# Nanobody variants against a bacterial YbaK domain protein

The target is a bacterial YbaK/aminoacyl-tRNA synthetase-associated domain-containing protein, possibly a single domain of it.

Target sequence: MTQRMGKEEVIAFLHDGGCEFEIVEHEAVFTMEGMEALNLPFGEEVVKNLFLRDDKKRNYYLVVMPEDKPANLKELRTKLEARPLRFASEDDLAQYLGLRGGAVSPFGVLNDEDAAVQVVFDEELRGYRGLGVHPNDNTATLHVALDDMVRIIESHGNSMRFVELSRPEPEE

Starting nanobody: EVQLVESGGGLVQPGRSLTLSCAASGFTLSLLPSGWYRQAPGKQRELVAAILDDKTLYADSVKGRFTISRDNAKNSIYLQMNSLRPEDTALYYCAAWQDREEPLYWGQGTQVTVSS

In silico complex, binder last:
Amino acid sequence: MTQRMGKEEVIAFLHDGGCEFEIVEHEAVFTMEGMEALNLPFGEEVVKNLFLRDDKKRNYYLVVMPEDKPANLKELRTKLEARPLRFASEDDLAQYLGLRGGAVSPFGVLNDEDAAVQVVFDEELRGYRGLGVHPNDNTATLHVALDDMVRIIESHGNSMRFVELSRPEPEE
Amino acid sequence: EVQLVESGGGLVQPGRSLTLSCAASGFTLSLLPSGWYRQAPGKQRELVAAILDDKTLYADSVKGRFTISRDNAKNSIYLQMNSLRPEDTALYYCAAWQDREEPLYWGQGTQVTVSS
């Protein structure tokens, strides 16, 4: 019987795999202001996660990027050579990633039995010491090295790539 | 065919109460963070109250006066607004979001005007 990977299961998975990580437990967070108010030790390395699909519901993407970088679905479409993109539904989150809204995380791929979700990392994340991500539950935040995350995703069998996503330039 | 439809706005005197309702169709509201935003003239939209499961969050300016609630059978959320003040005058929007990013789904808004 396949067990859904929730908060405790993700934490145990990291321990069993010998991954070093930091964890902070907190009240549920579901806004950017709420996350900032937590004053996490690694708060500047918290990322956001966009679960997207194409207009034909054939391809699903989990995009992991800096929290403060605006999402640009048109740019993503171009760089992924994809059909038009939109956010995947709440049913898709449950079906593919075993996740609920408010707790989107790359660790959701551990619930993706068919390895159907394509994971996309922003190249900018290579400069981070680690990624601030939820353990599939928004009452805790982990700090995990990018290399460990990449290894976990590849070992699970999901496709994965890095893409350079632009930042809007400041006005002069 | 995703839709959020607000109702219950109107003109009320200061100190009175209103209940806003938001009915969702085309998706299951309880599976997403959801809540109420408001936008006063010339101001940016601001989060007023949010709910996910049994957890709620309120803006400081409404804490103790407003209560968000959910009825899963009706696929709806509500905002009970007590002790209304003129500064609560705004267009109130129902919204739902996937994660911490900007709301994925928005309603059309319902006007609340608090005036003598």

The site on the target includes loops bearing Phe30 and the stretch from Arg100 to Val104, strands bearing Val47 to Phe51 and Phe87, and the acidic residues Glu67 and Glu90. Numbering is sequential along each chain and follows no antibody scheme. The structures here are all computed, so every effect on binding is a prediction rather than a measurement.

Each variant is made from, and compared with, the best design so far, called the current lead.

## CDR3 side chains

What happens when the binder takes Arg100Glu and Leu104Phe together?

Result: Computed binding goes down sharply, and the starting design remains the current lead. In that design, binder Arg100 forms a salt bridge with target Glu67 and hydrogen bonds with His134 and the Val47 backbone, while binder Leu104 rests against target Phe87. The variant cannot be placed reliably, so its contacts are unknown. A carboxylate near Glu67 would plausibly be repelled, but the two effects cannot be separated.

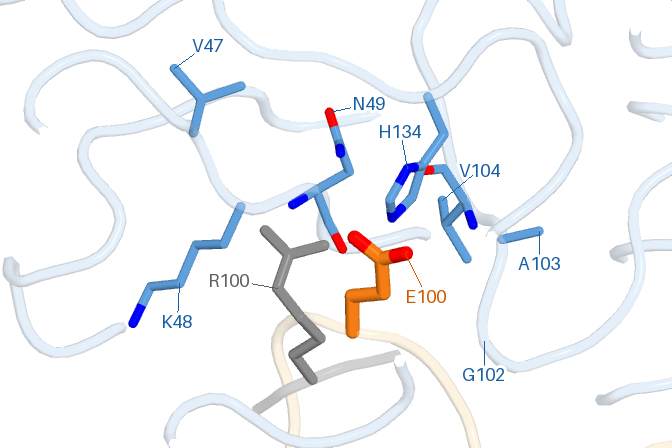
Arg100Glu is overlaid on the earlier pose near target Val47, Lys48 and His134, with the old side chain gray, the new one orange and target residues blue. Each close-up shows one of several predicted models, with close polar atoms joined by dashes; only those that persist from model to model count as bonds in the text.

How does the pair Asp99Gln and Arg100Ile fare?

Result: The predicted effect is negative, and neither replacement is kept. Binder Asp99 lies against target Val104, whereas Gln99 only grazes Asn49. Ile100 still touches target Thr31 and Met32 but cannot make arginine's salt bridge or side-chain hydrogen bonds. The backbone of binder Thr28 also loses its hydrogen bond to target Glu90. Lost polar contacts are a likely cause, though either replacement could contribute.

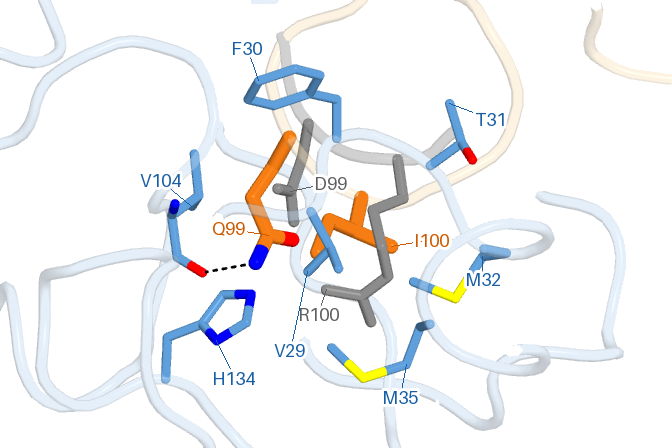
Asp99Gln and Arg100Ile are shown with target Thr31, Met32, Val104 and His134.

## CDR1 and CDR2 beside target Glu90 and Phe30

What follows from combining Leu32Lys with Leu57Ile?

Result: The modelled interaction gets stronger, and this variant becomes the current lead. Binder Lys32 lies against target Glu90, as leucine does, and its positive charge adds a salt bridge. Ile57 preserves the contact with target Phe30, while binder Thr28 loses its hydrogen bond to Glu90. The salt bridge is a tempting explanation, but this pair alone cannot assign the credit.

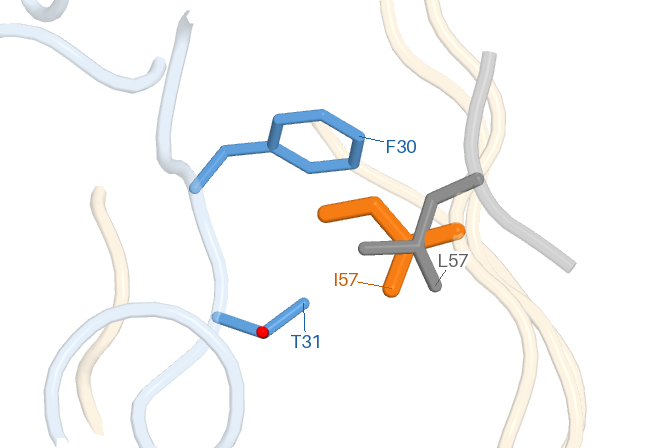
Leu57Ile is shown beside target Phe30 and Thr31.

## CDR3 beside target Glu67

What does Arg100Trp do on its own?

Result: Computed binding is about level, and the current lead keeps arginine. Tryptophan gives up the salt bridge and arginine's hydrogen bonds. It retains contact with target Phe30, Thr31 and Met35, spreads over Met32, Val46, Lys48 and Glu67, and makes a hydrogen bond from its backbone to that of Met32. Binder Q98's contact with target Leu93 is lost. Broad packing appears able to compensate for the polar network.

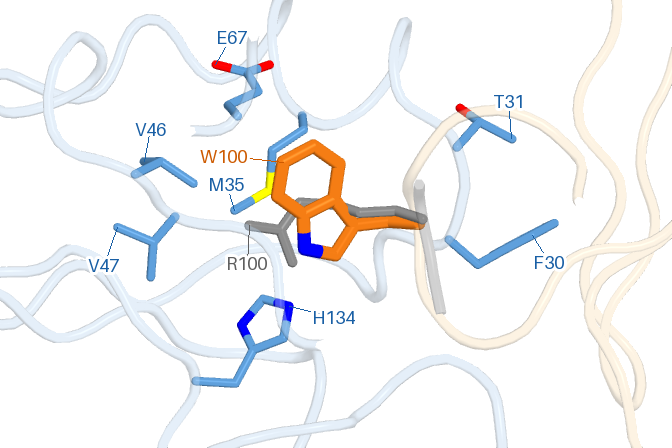
Arg100Trp is shown among target Phe30, Met35, Val47, Glu67 and His134.

## CDR2 against target Phe30

How does the binder respond to Leu52Val?

Result: The variant is far inferior by the score, so leucine stays. Both side chains touch target Phe30, and the contacts do not explain so large a drop. Valine is shorter and branches next to the backbone, which may fit the aromatic ring less well.

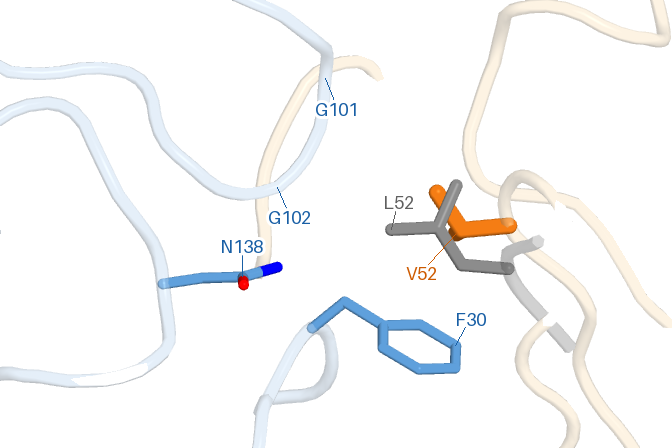
Leu52Val is shown with target Phe30, Gly101, Gly102 and Asn138.

## CDR3 around target Val104 and Phe87

What is the effect of Asp99Gly?

Result: This replacement is predicted to impair binding and is set aside. In the current lead, binder Asp99 nestles against target Gly102 and Val104 and hydrogen bonds to the backbone of Ala103 and Val104. Glycine only brushes this loop. A short carboxylate is well suited to accepting hydrogen bonds from backbone amides, so the loss probably reflects a missing anchor, perhaps along with added flexibility.

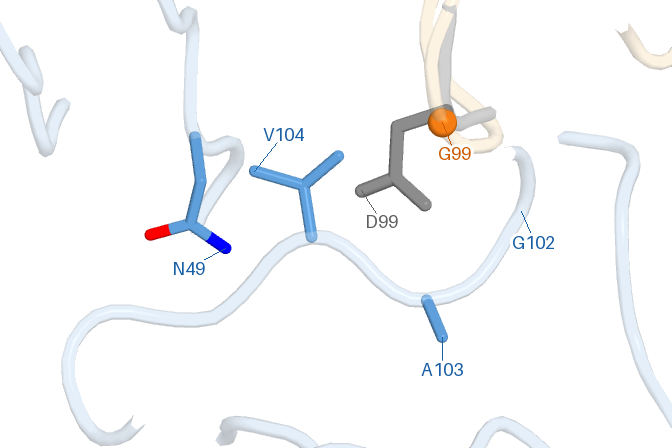
Asp99Gly is shown beside target Asn49, Gly102, Ala103 and Val104.

What about Asp99Tyr together with Arg100Asn?

Result: The modelled interaction gets much weaker, and the current lead stands. No dependable arrangement of the complex emerges. Tyrosine may be too bulky for the aspartate's place against the target loop, and the short, neutral asparagine cannot reproduce the salt bridge to target Glu67. The share of each is unknown.

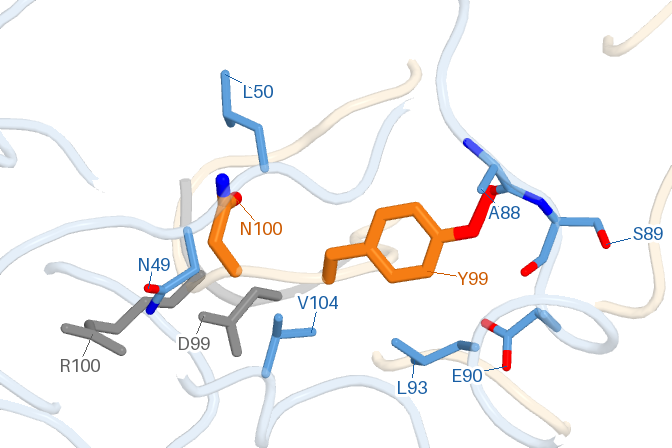
Asp99Tyr and Arg100Asn are shown with target Asn49, Leu50, Glu90, Leu93 and Val104.

How does Leu104Gln compare with the current lead?

Result: It is superior by the score and is carried forward. Binder residue 104 lies against target Phe87 before and after, so the contacts offer no clear explanation. One possibility is that a polar amide suits a partly exposed position while still covering the ring.

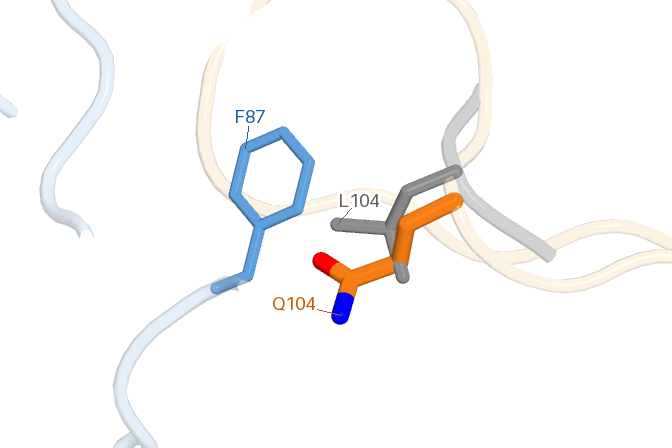
Leu104Gln is shown next to target Phe87.

## CDR1 beside target Glu90

What happens when Lys32Leu restores the starting residue?

Result: The predicted effect is roughly neutral, and lysine is retained. Leucine still touches target Glu90, without the salt bridge. Elsewhere, binder Asp99 shifts its hydrogen bonds from target Ala103 and Val104 to Asn49, binder Arg100 gains contact with Met32, and binder Gln98 leaves Phe87. The salt bridge thus seems dispensable. This points to Leu57Ile as the source of the earlier gain, although that replacement is never tested alone.

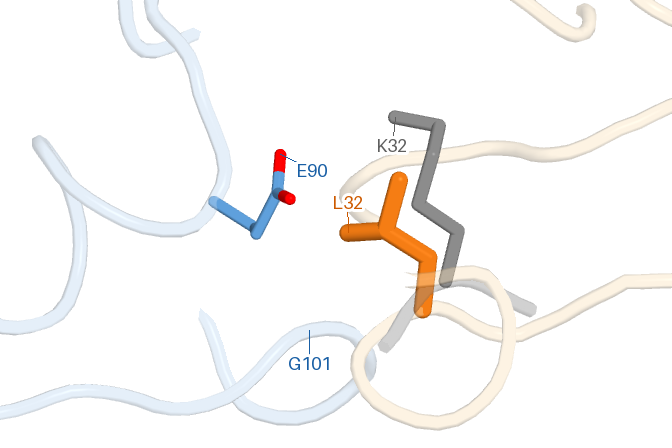
Lys32Leu is shown with target Glu90 and Gly101.

## CDR3 near target Lys48

What does Glu101Gly do to the interaction?

Result: Computed binding goes up, making this variant the current lead. Binder Glu101 makes only glancing contact with target Lys48, Asn49 and Phe87, whereas the glycine backbone hydrogen bonds to Lys48. Next door, binder Glu102 gains a salt bridge with Lys48, contact with Leu50 and a hydrogen bond to the Ala71 backbone. In exchange, binder Asp99 loses its hydrogen bond to target Val104, and binder Arg100 its contact with Phe30. Glycine's backbone freedom probably lets CDR3 bring a better-placed glutamate to the lysine.

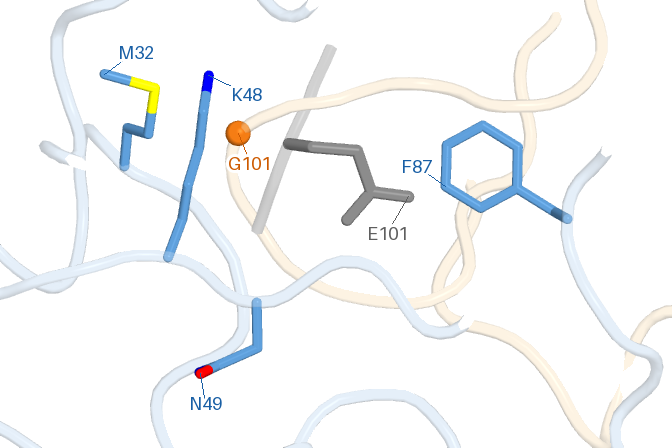
Glu101Gly is shown among target Met32, Lys48, Asn49 and Phe87.

## Around target Phe30 and Gly101

How does the binder fare with Leu52Ile in CDR2?

Result: The modelled interaction gets weaker, and leucine remains. Isoleucine keeps the contact with target Phe30, but binder Pro33 no longer meets target Gly102. Leucine and isoleucine are the same size, so shape is the likely issue: like valine, isoleucine branches at its first side-chain carbon.

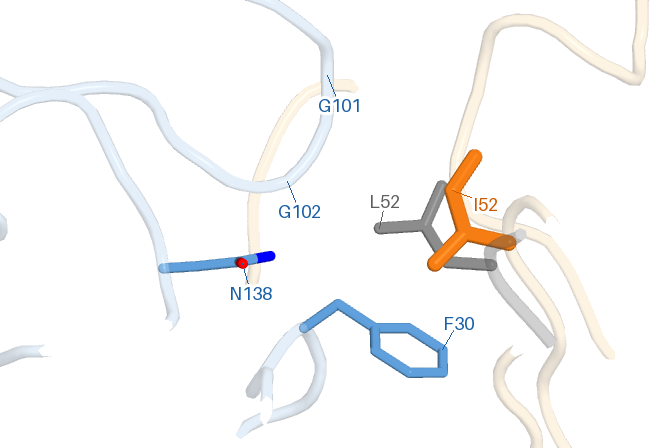
Leu52Ile is shown with target Phe30, Gly101, Gly102 and Asn138.

What comes of Leu31Phe in CDR1?

Result: Predicted binding hardly changes, and the replacement is not adopted. Binder Leu31 rests against target Glu90, while phenylalanine merely skims target Glu90, Arg100 and Gly101. Binder Pro33 again loses target Gly102, which suggests that this loss alone does not account for the isoleucine result. The larger ring seems to find nothing useful to cover.

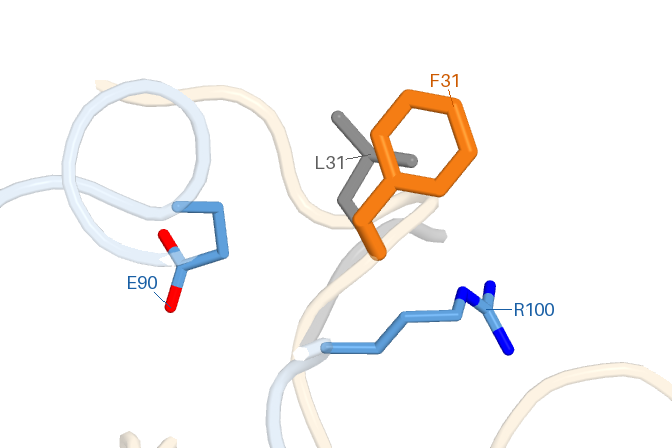
Leu31Phe is shown beside target Glu90 and Arg100.

Where does Leu52Tyr rank?

Result: By the score it is about equal to the current lead, which stays in place. Tyrosine keeps the contact with target Phe30, reaches Gly101, and hydrogen bonds to target Arg100 and the Gly101 backbone. Binder Asp99 gains a hydrogen bond to the target Gly102 backbone, but binder Leu31 and Pro33 lose contact with Glu90 and Gly102, respectively. Gains and losses may cancel. Tolerance of tyrosine fits the idea that early branching matters more here than bulk.

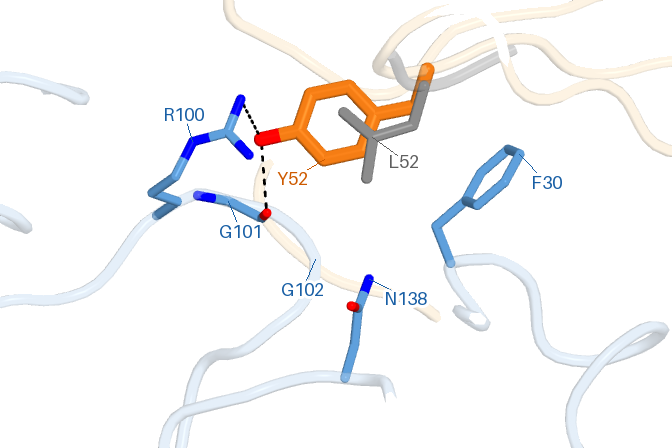
Leu52Tyr is shown with target Phe30, Arg100, Gly101 and Gly102.

What is the combined effect of Pro33Gly in CDR1 and Trp97Leu in CDR3?

Result: The predicted effect is strongly negative, and both are dropped. In the current lead, binder Pro33 fits against target Phe30, Gly101 and Gly102, and Trp97 hydrogen bonds to the Phe30 backbone. The variant's placement is too uncertain to show contacts. Glycine removes proline's rigid ring and leucine lacks a side-chain hydrogen bond donor, so either could be responsible.

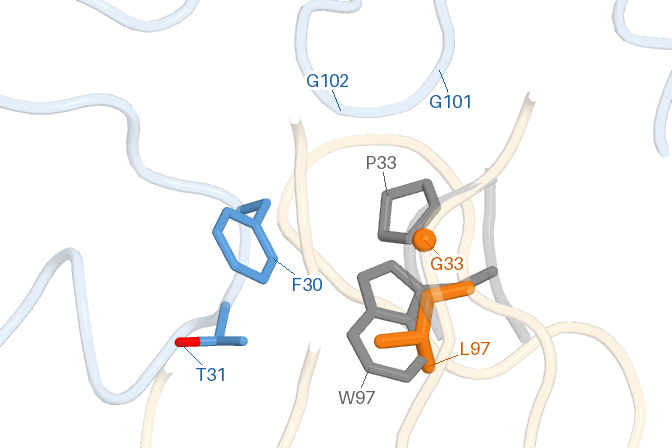
Pro33Gly and Trp97Leu are overlaid on the earlier pose near target Phe30, Thr31, Gly101 and Gly102.

How do Ala50Ile and Ile51Phe behave together in CDR2?

Result: The pair is predicted to impair binding severely, leaving the current lead unchanged. Binder Ala50 sits against target Phe30, which Ile51 scarcely reaches. The variant yields no trustworthy model of the complex. Isoleucine might crowd the target ring, or phenylalanine might disturb the nanobody's own packing, but neither is tested separately.

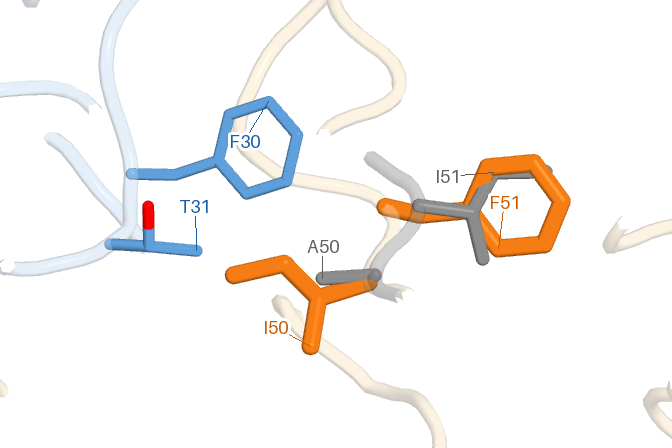
Ala50Ile and Ile51Phe are overlaid on the earlier pose beside target Phe30 and Thr31.

## The whole interface

The best design carries Leu32Lys, Leu57Ile, Glu101Gly and Leu104Gln. Its computed binding is far stronger than that of the start, and its interface is predicted with confidence.

Best design: EVQLVESGGGLVQPGRSLTLSCAASGFTLSLKPSGWYRQAPGKQRELVAAILDDKTIYADSVKGRFTISRDNAKNSIYLQMNSLRPEDTALYYCAAWQDRGEPQYWGQGTQVTVSS

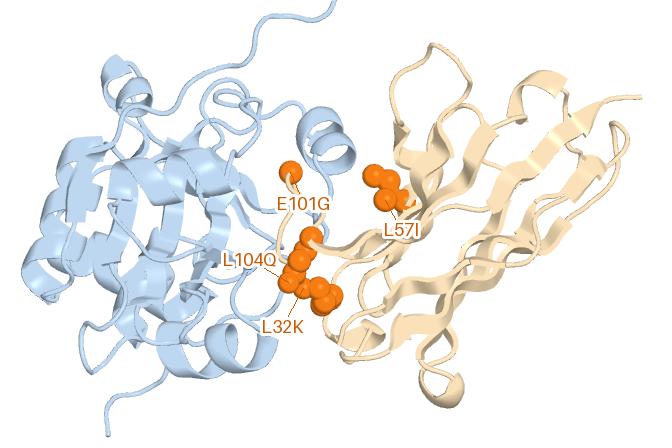
The whole complex is shown with the target pale blue, the binder pale orange and the side chains that differ from the start as orange spheres.

The predictions favor a binder that surrounds target Phe30 with Pro33, a small Ala50, Leu52 and Ile57, while Trp97 hydrogen bonds to its backbone. Position 52 accepts leucine or tyrosine. Near target Glu90 there is latitude, with leucine or phenylalanine at binder position 31 and lysine or leucine at 32.

In CDR3, they favor aspartate at 99 against the target's Gly102 to Val104 loop, and either arginine or a broadly packing tryptophan at 100. Glycine at 101 appears to help Glu102 reach target Lys48, and glutamine is preferred to leucine at 104. Binder Gln98 hydrogen bonds to the target backbone at Phe51, Ala88 and Gly102, though no variant tests it.

The predictions argue against valine or isoleucine at 52 and glycine at 99. On the evidence of paired replacements only, they also discourage glutamate, isoleucine or asparagine at 100, enlarging positions 50 and 51 together, and giving up both Pro33 and Trp97.